Binder design against a phage major capsid protein

The target is a phage major capsid protein from unclassified Caudoviricetes, possibly a single domain of it.

Target sequence: MEYNNIYEKIDAVYQKSIIKINTATTHSIVRPDILVISEDVWKELLDYHRRVGNILRTFKGIPISVLVNGTDVIKFANYKVEEW

Starting minibinder sequence: SDDDPGTRRFRITVLLPDDNGRKLIIDANVVIKSPGDVTIDITDIFIGKDGSIEITTETFDVSLPEDVVNSPEGLVIAVLQLSSSAIDEFNRN

Computed backbone of the complex, before any changes:
């Protein structure tokens, strides 16, 4: 346990999940599309932010999917969408 | 006729950046009668590359905010949130 709070714990995973592009002319970040966390992590994050009843849940603008099963899950992922 | 009003059909492919190149594929039909009357029918779930996991399809009747139903991203997030058991199984394997 090397983090002061759940936000820092998720942020550490976030920093490992992004791709930083730093050139002489370009500074940008490629971000994951979704954050997948377990319900225990989600409850800790809500307590940290003191938020109630948010319809869209995000971390640094990244949508959150909350697992009903699982413990201490923090994963970032990408997705593609095809519609027909 | 009764076909098509408000039906959106999605295939969502989830890629974990450092997990053996496995992917999770979720097929869903979303029928929007109104923001308070949305049916999300998850019709197929597949895990590719190293194995197949058959996951029971489910139908959900939900109420979603108007800005969510008017946003393709909002609908995709709703499908992903309702697919949490499939994502949990994907994470375990």
């Amino acid at each position: 346990m090397e983090y002061n709070n759940i936000y820092e714990k998720i942020d550490a995973v976030y920093q490992k999940s992004i791709i930083k592009i730093n050139t002489a002319t370009t500074h940008s970040i490629v971000r994951p599309d979704i954050l997948v966390i377990s319900e225990d992590v989600w409850k800790e994050l809500l307590d940290y932010h003191r938020r109630v009843g948010n319809i869209l849940r995000t971390f640094k603008g990244i949508p959150i999917s909350v697992l009903v099963n699982g413990t201490d899950v923090i994963k970032f992922a990408n997705y593609k969408v095809e519609e027909w | 006729s009764d076909d098509d009003p408000g039906t959106r059909r999605f295939r969502i492919t989830v890629l974990l950046p450092d997990d053996n190149g496995r992917k999770l594929i979720i097929d869903a039909n979303v029928v929007i009668k109104s923001p308070g009357d949305v049916t999300i029918d998850i019709t197929d779930i597949f895990i590719g590359k190293d194995g197949s996991i058959e996951i029971t399809t489910e139908t959900f009747d939900v109420s979603l905010p108007e800005d969510v139903v008017n946003s393709p991203e909002g609908l995709v997030i709703a499908v992903l949130q309702l697919s949490s058991s499939a994502i949990d199984e994907f994470n375990r394997n």

The structures and binding effects described here are inferred by computation, not observed in experiments.

The first candidate carries L16F, in the binder's first strand, and is predicted to bind far more tightly than the starting design. The start has no reliable placement on the target, whereas this candidate docks with F16 against target K75 and A77. The broad ring probably covers the alanine and the hydrocarbon stem of the lysine better than leucine can. This becomes the working design.

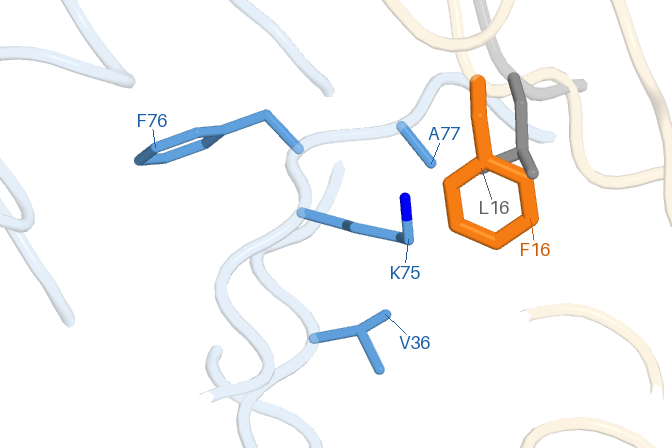
L16F is shown with target V36, K75, F76 and A77, with the old side chain in gray, the new one in orange and target residues in blue. Throughout, dashed lines are the polar contacts of just the one model drawn; the text follows the consensus of the predictions, so the two can differ.

Next come P72H, I77K and D88E, all in the binder's second helix, and predicted binding is sharply reduced. The original residues make only glancing contacts: P72 with target Y79 and V81, I77 with target I34 and P63 to S65, and D88 with target N69 and G70. The candidate has no dependable binding mode, and the loss cannot be assigned from this combination.

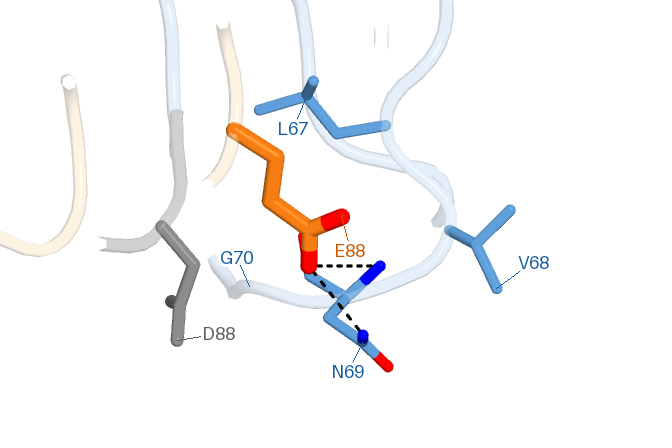
D88E is shown with target L67, V68, N69 and G70.

I77K alone also underperforms badly in silico. Isoleucine only grazes the patch around target I34, yet lysine is enough to leave the complex without a credible arrangement. So light a contact does not explain so large a loss. The working design still carries only L16F.

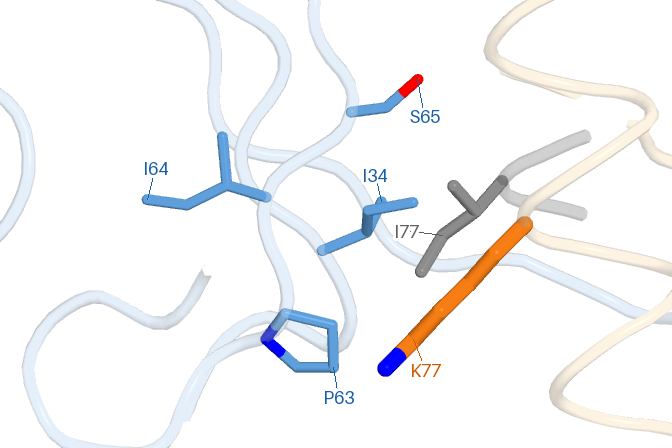
I77K is shown with target I34, P63, I64 and S65, with the variant laid onto the earlier design's pose.

With D19F in a binder loop and V76M in the second helix, predicted binding is improved. Position 19 trades a salt bridge to target K75 for packing against target K16. M76 keeps valine's contact with target Y79 and also reaches target I34, as a longer, flexible nonpolar chain can. Elsewhere, binder V14 meets target Y79, F16 reaches target V36, and Q81 hydrogen-bonds to the backbone of target V68, while binder F10 and E73 lose contacts. Both substitutions enter the working design.

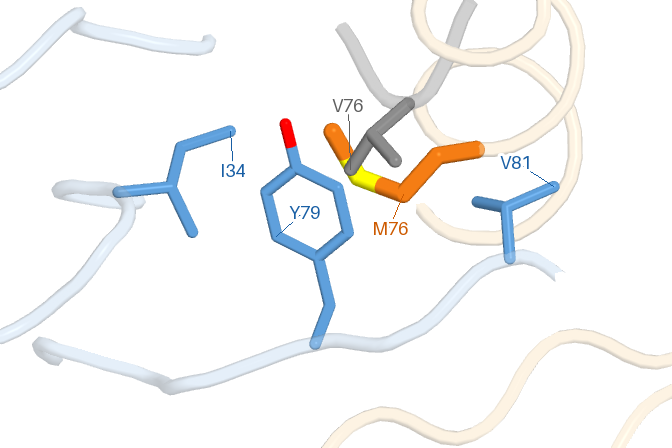
V76M is shown with target I34, Y79 and V81.

The reversal M76V is predicted to bind much more weakly. Valine holds target Y79 but lets go of I34. Binder V14 and P72 come away from target Y79 and V81, and the Q81 hydrogen bond disappears. Binder L80 moves onto target I34 and D18 pairs with target K75, apparently without compensating. Methionine therefore matters in this background, perhaps because something must brace the helix near target I34. M76 stays.

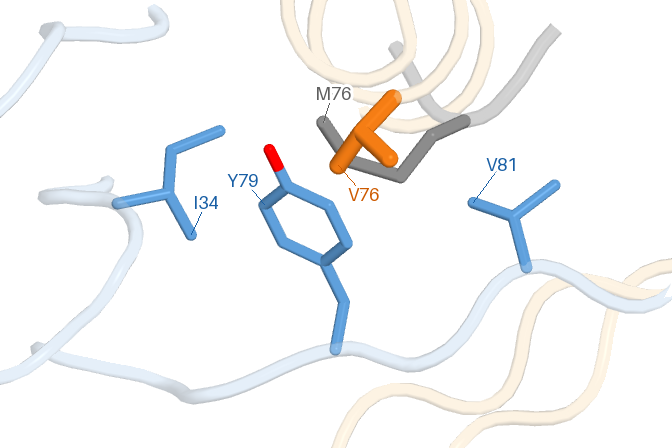
M76V is shown with target I34, Y79 and V81.

P17V, in the first strand, leaves predicted binding essentially unchanged. Proline skims target F76 and A77, and valine skims only F76. The position seems too peripheral for this exchange to register, and the working design keeps proline.

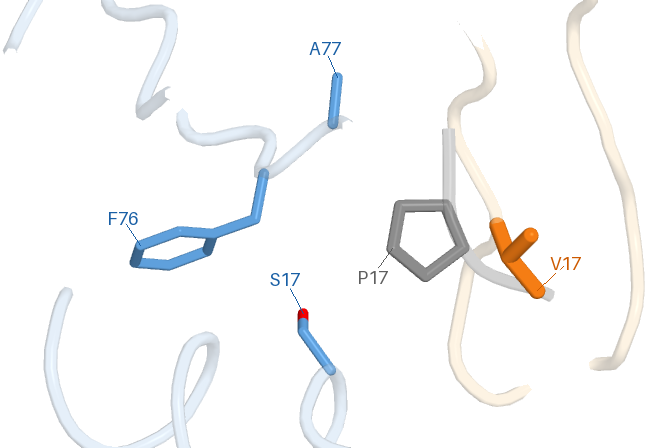
P17V is shown with target S17, F76 and A77.

A candidate pairing T13V with D18N, both in the first strand, underperforms by a wide margin in silico and has no reliable docking. In the working design, T13 pairs backbone to backbone with target K80, and D18 has no persistent target contact. Valine can make the same backbone bond, so the contacts do not account for the loss, and neither substitution can be singled out.

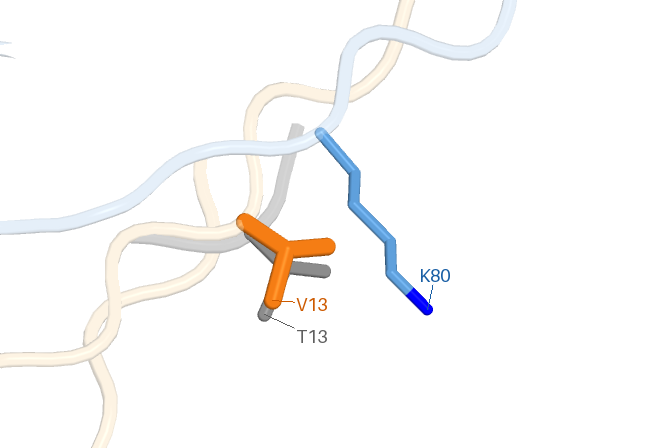
T13V is shown with target K80.

Combining R9H in the first strand with N91V near the end of the second helix greatly reduces predicted binding. H9 retains arginine's backbone pairing and packing with target W84. N91, however, hydrogen-bonds to the backbone of target D72 and rests on target V73 and K75, while V91 keeps only the K75 contact. Packing around target Y79 and V81 also rearranges. Losing the amide is the likelier cause, though it is not isolated here.

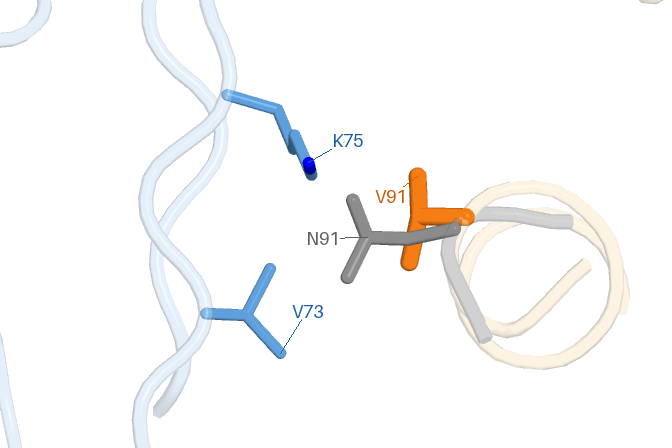
N91V is shown with target V73 and K75, with the old binder laid onto the new pose.

T13V, M76V and D88E together are predicted to bind far more weakly. V13 preserves the backbone bond to target K80. V76 again gives up target I34, with the same losses at binder V14, P72 and Q81. In the working design, D88 lies against target G70 and hydrogen-bonds to the backbone of T71, whereas the longer glutamate only brushes that loop. M76V alone produces a large drop, so the cost of the other substitutions is uncertain.

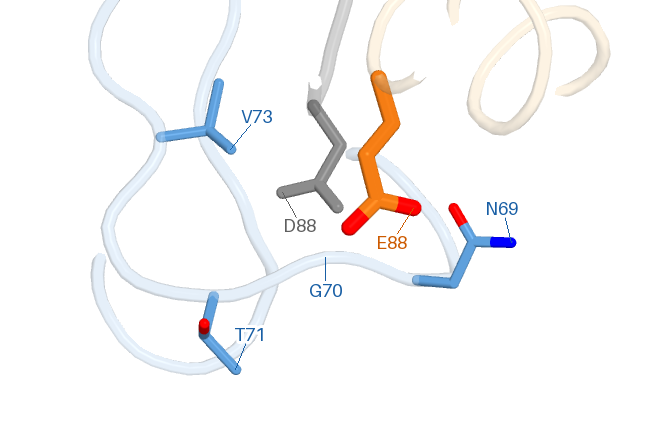
D88E is shown with target N69, G70, T71 and V73.

I77K, now made in the working design containing F19 and M76, performs about equally well in silico. Lysine packs against target S65, which isoleucine hardly reaches. The substitution that earlier undid the docking is tolerated here, possibly because the rest of the interface is now better supported. It is not carried forward at this step.

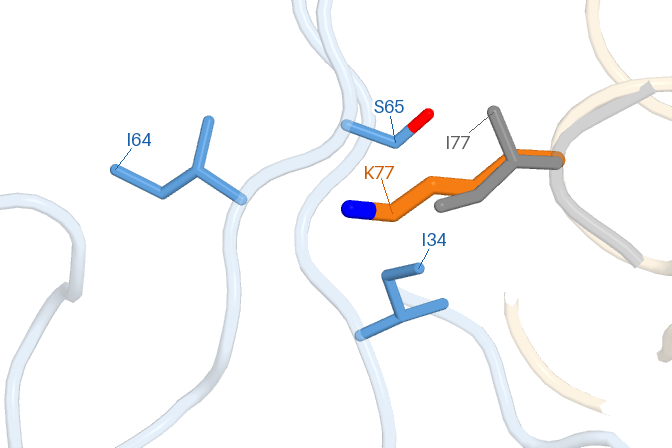
I77K is shown with target I34, I64 and S65.

For N91D, predicted binding is strongly reduced. Aspartate forms a salt bridge with target K75 but gives up the hydrogen bond to the D72 backbone and the packing on V73 and K75. Binder D88 also loses its hold on target G70 and T71. Asparagine can donate a hydrogen bond to a backbone carbonyl, which neither charged aspartate nor valine can do with its side chain. That difference probably outweighs an exposed salt bridge.

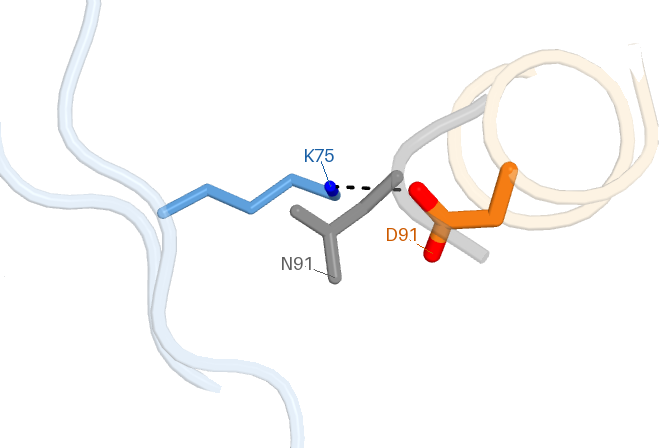
N91D is shown with target K75, with the old binder laid onto the new pose.

R9Y makes no appreciable difference to predicted binding. Tyrosine, like arginine and histidine, pairs through its backbone with target W84 and lies against the tryptophan. The positive charge appears dispensable, and this tolerance adds to the suspicion that N91V is what hurts the R9H combination. The working design retains R9.

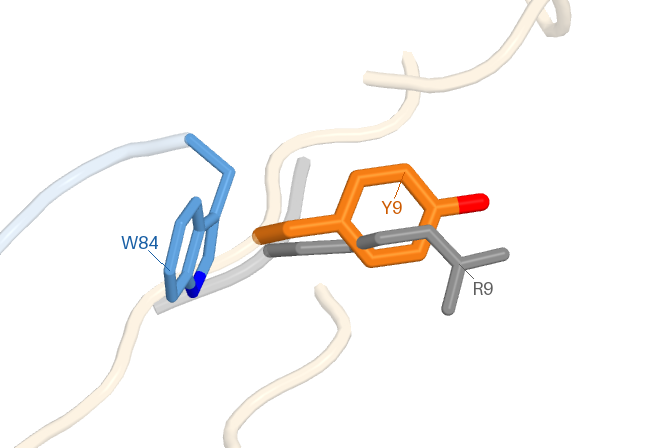
R9Y is shown with target W84.

With F10N, predicted binding is again about the same. Phenylalanine packs on target E83, and asparagine touches both E83 and V81, while binder R8 loses its salt bridge to E83. Neither the ring nor that charge pair seems essential at this end of the strand. F10 remains.

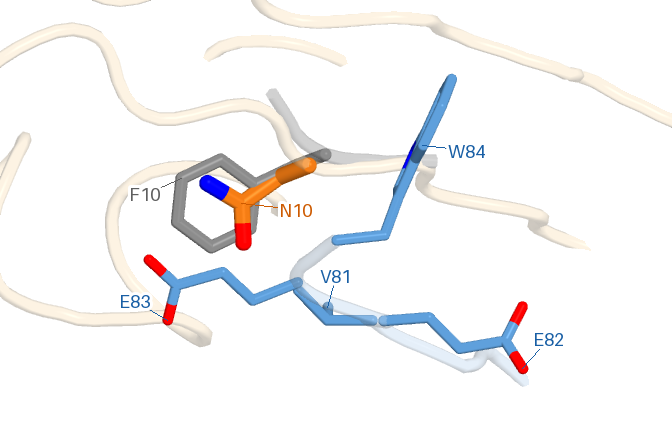
F10N is shown with target V81, E82, E83 and W84.

The candidate with F10A, F19R and M76F underperforms in silico. Each new residue keeps its predecessor's target partners: E83 for A10, K16 for R19, and I34 and Y79 for F76. The contacts thus offer no clear explanation. Arginine may be repelled by the target lysine, or a rigid ring may fit less well than methionine, but neither idea is tested separately.

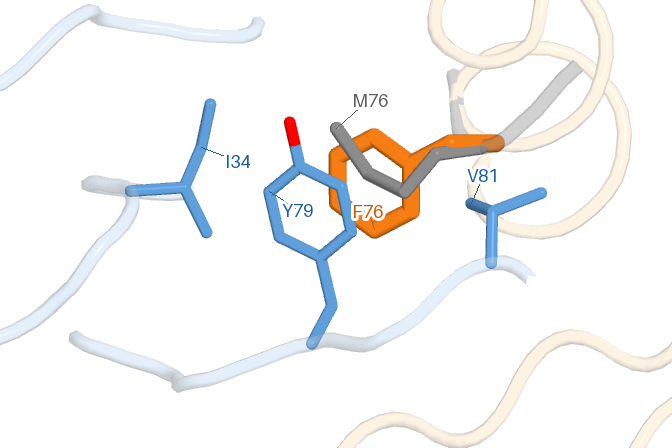
M76F is shown with target I34, Y79 and V81.

L15T in the first strand and S84H in the second helix leave predicted binding roughly level. T15 maintains the backbone pairing with target N78, which needs no particular side chain. S84 packs on target L67 and hydrogen-bonds to N69, whereas histidine simply rests against N69. The serine's hydrogen bond looks replaceable in this combination. Neither substitution is kept.

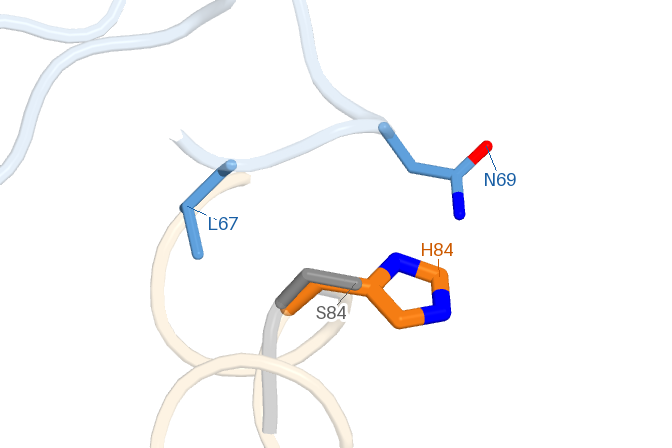
S84H is shown with target L67 and N69.

P17L, F19E and L80T together neither outperform nor underperform the working design noticeably in silico. L17 has no lasting target contact. E19 still packs against target K16 and adds a salt bridge to it. T80 turns leucine's loose contacts into packing on target V36 and a hydrogen bond to S65. Binder F10, F16 and E73 gain packing, but Q81 loses its bond to the target V68 backbone. Gains and losses may cancel, and the working design is unchanged.

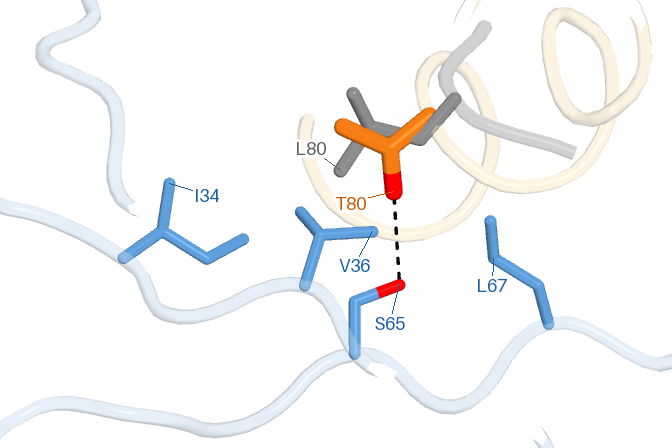
L80T is shown with target I34, V36, S65 and L67.

A much weaker interaction is predicted for S84T with N91V. T84 stays on target L67 but loses the hydrogen bond to N69. V91 once more lacks the bond to the target D72 backbone and the contact with V73, and binder M76 shifts from target I34 toward V81. Since the N69 bond is also absent from the tolerated S84H candidate, position 91 is the stronger suspect.

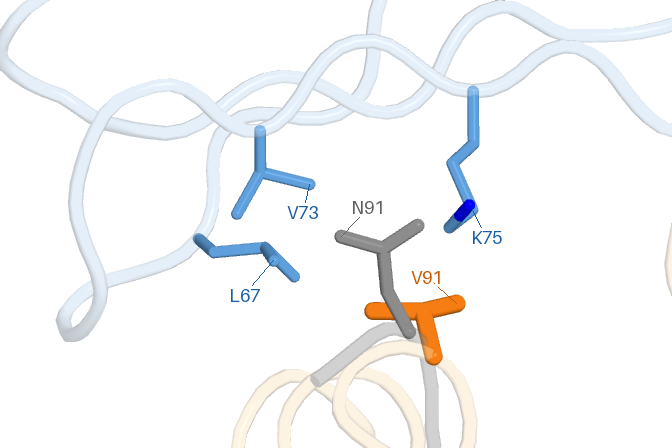
N91V is shown with target L67, V73 and K75, with the old binder laid onto the new pose.

The combination of P17V, M76V and I77K is predicted to bind more tightly than the working design. V17 only grazes target K20. V76 keeps target Y79 and releases I34, but K77 now lays its hydrocarbon stem across target I34 and S65 and hydrogen-bonds to the I64 backbone. Binder E73 and L80 gain packing on target P63 and V36. Individually in this background, P17V and I77K are neutral and M76V is very costly, so the benefit depends on the combination. Plausibly, valine leaves room for lysine to take over the I34 contact. All three are carried forward.

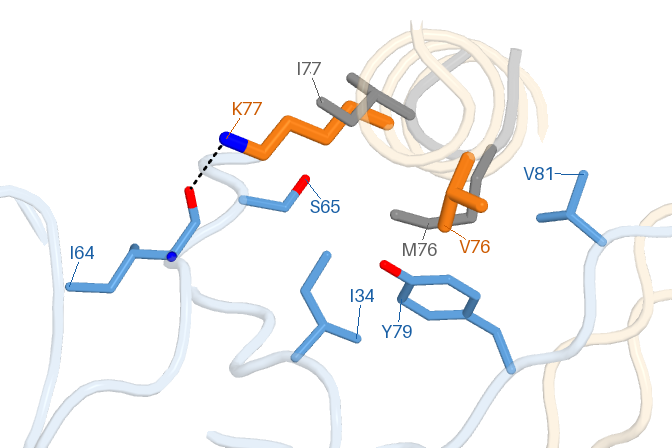
M76V and I77K are shown with target I34, I64, S65, Y79 and V81.

This is the best design overall. It differs from the start by L16F, P17V, D19F and I77K, has a confidently modelled interface, and is predicted to bind far more tightly.

Final sequence: SDDDPGTRRFRITVLFVDFNGRKLIIDANVVIKSPGDVTIDITDIFIGKDGSIEITTETFDVSLPEDVVNSPEGLVKAVLQLSSSAIDEFNRN

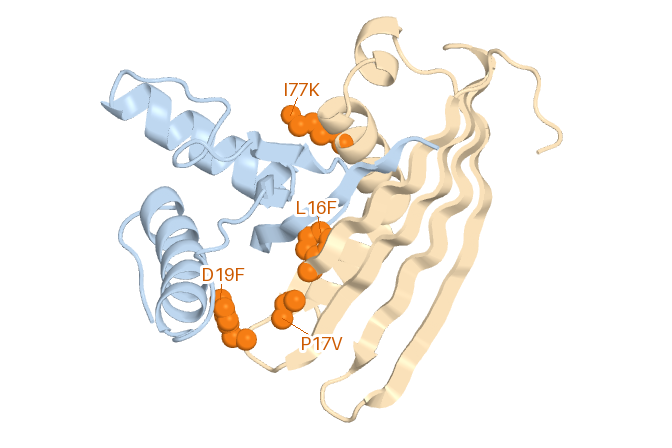
The whole final complex is shown with the target in pale blue, the binder in pale orange and the side chains that differ from the start as orange spheres.

The predictions favor a binder that pairs a strand with the target's C-terminal strand and lays a helix alongside. Binder positions 9, 11, 13 and 15 make backbone bonds to target W84, E82, K80 and N78, and the side chains at 9, 10 and 15 tolerate some variation. Nonpolar I12 and V14 cover target V81 and Y79. An aromatic ring at 16, against target V36, K75 and A77, gives the clearest predicted gain from a single substitution.

On the helix, the predictions favor a long side chain reaching target I34, either methionine at 76 or lysine at 77 beside valine at 76. These positions are best judged together, since V76 with K77 fails in the design that still has P17 and D19. Further along, L80 and I87 provide nonpolar cover for target V36, with I87 also on L67. Short polar side chains suit the target loop from G70 to V73: aspartate at 88 and especially asparagine at 91, whose amide bonds to the backbone. The changes to avoid are replacing that amide with valine or aspartate, shortening M76 with no side chain at 77 able to take its place, and trading a backbone hydrogen bond for a surface salt bridge.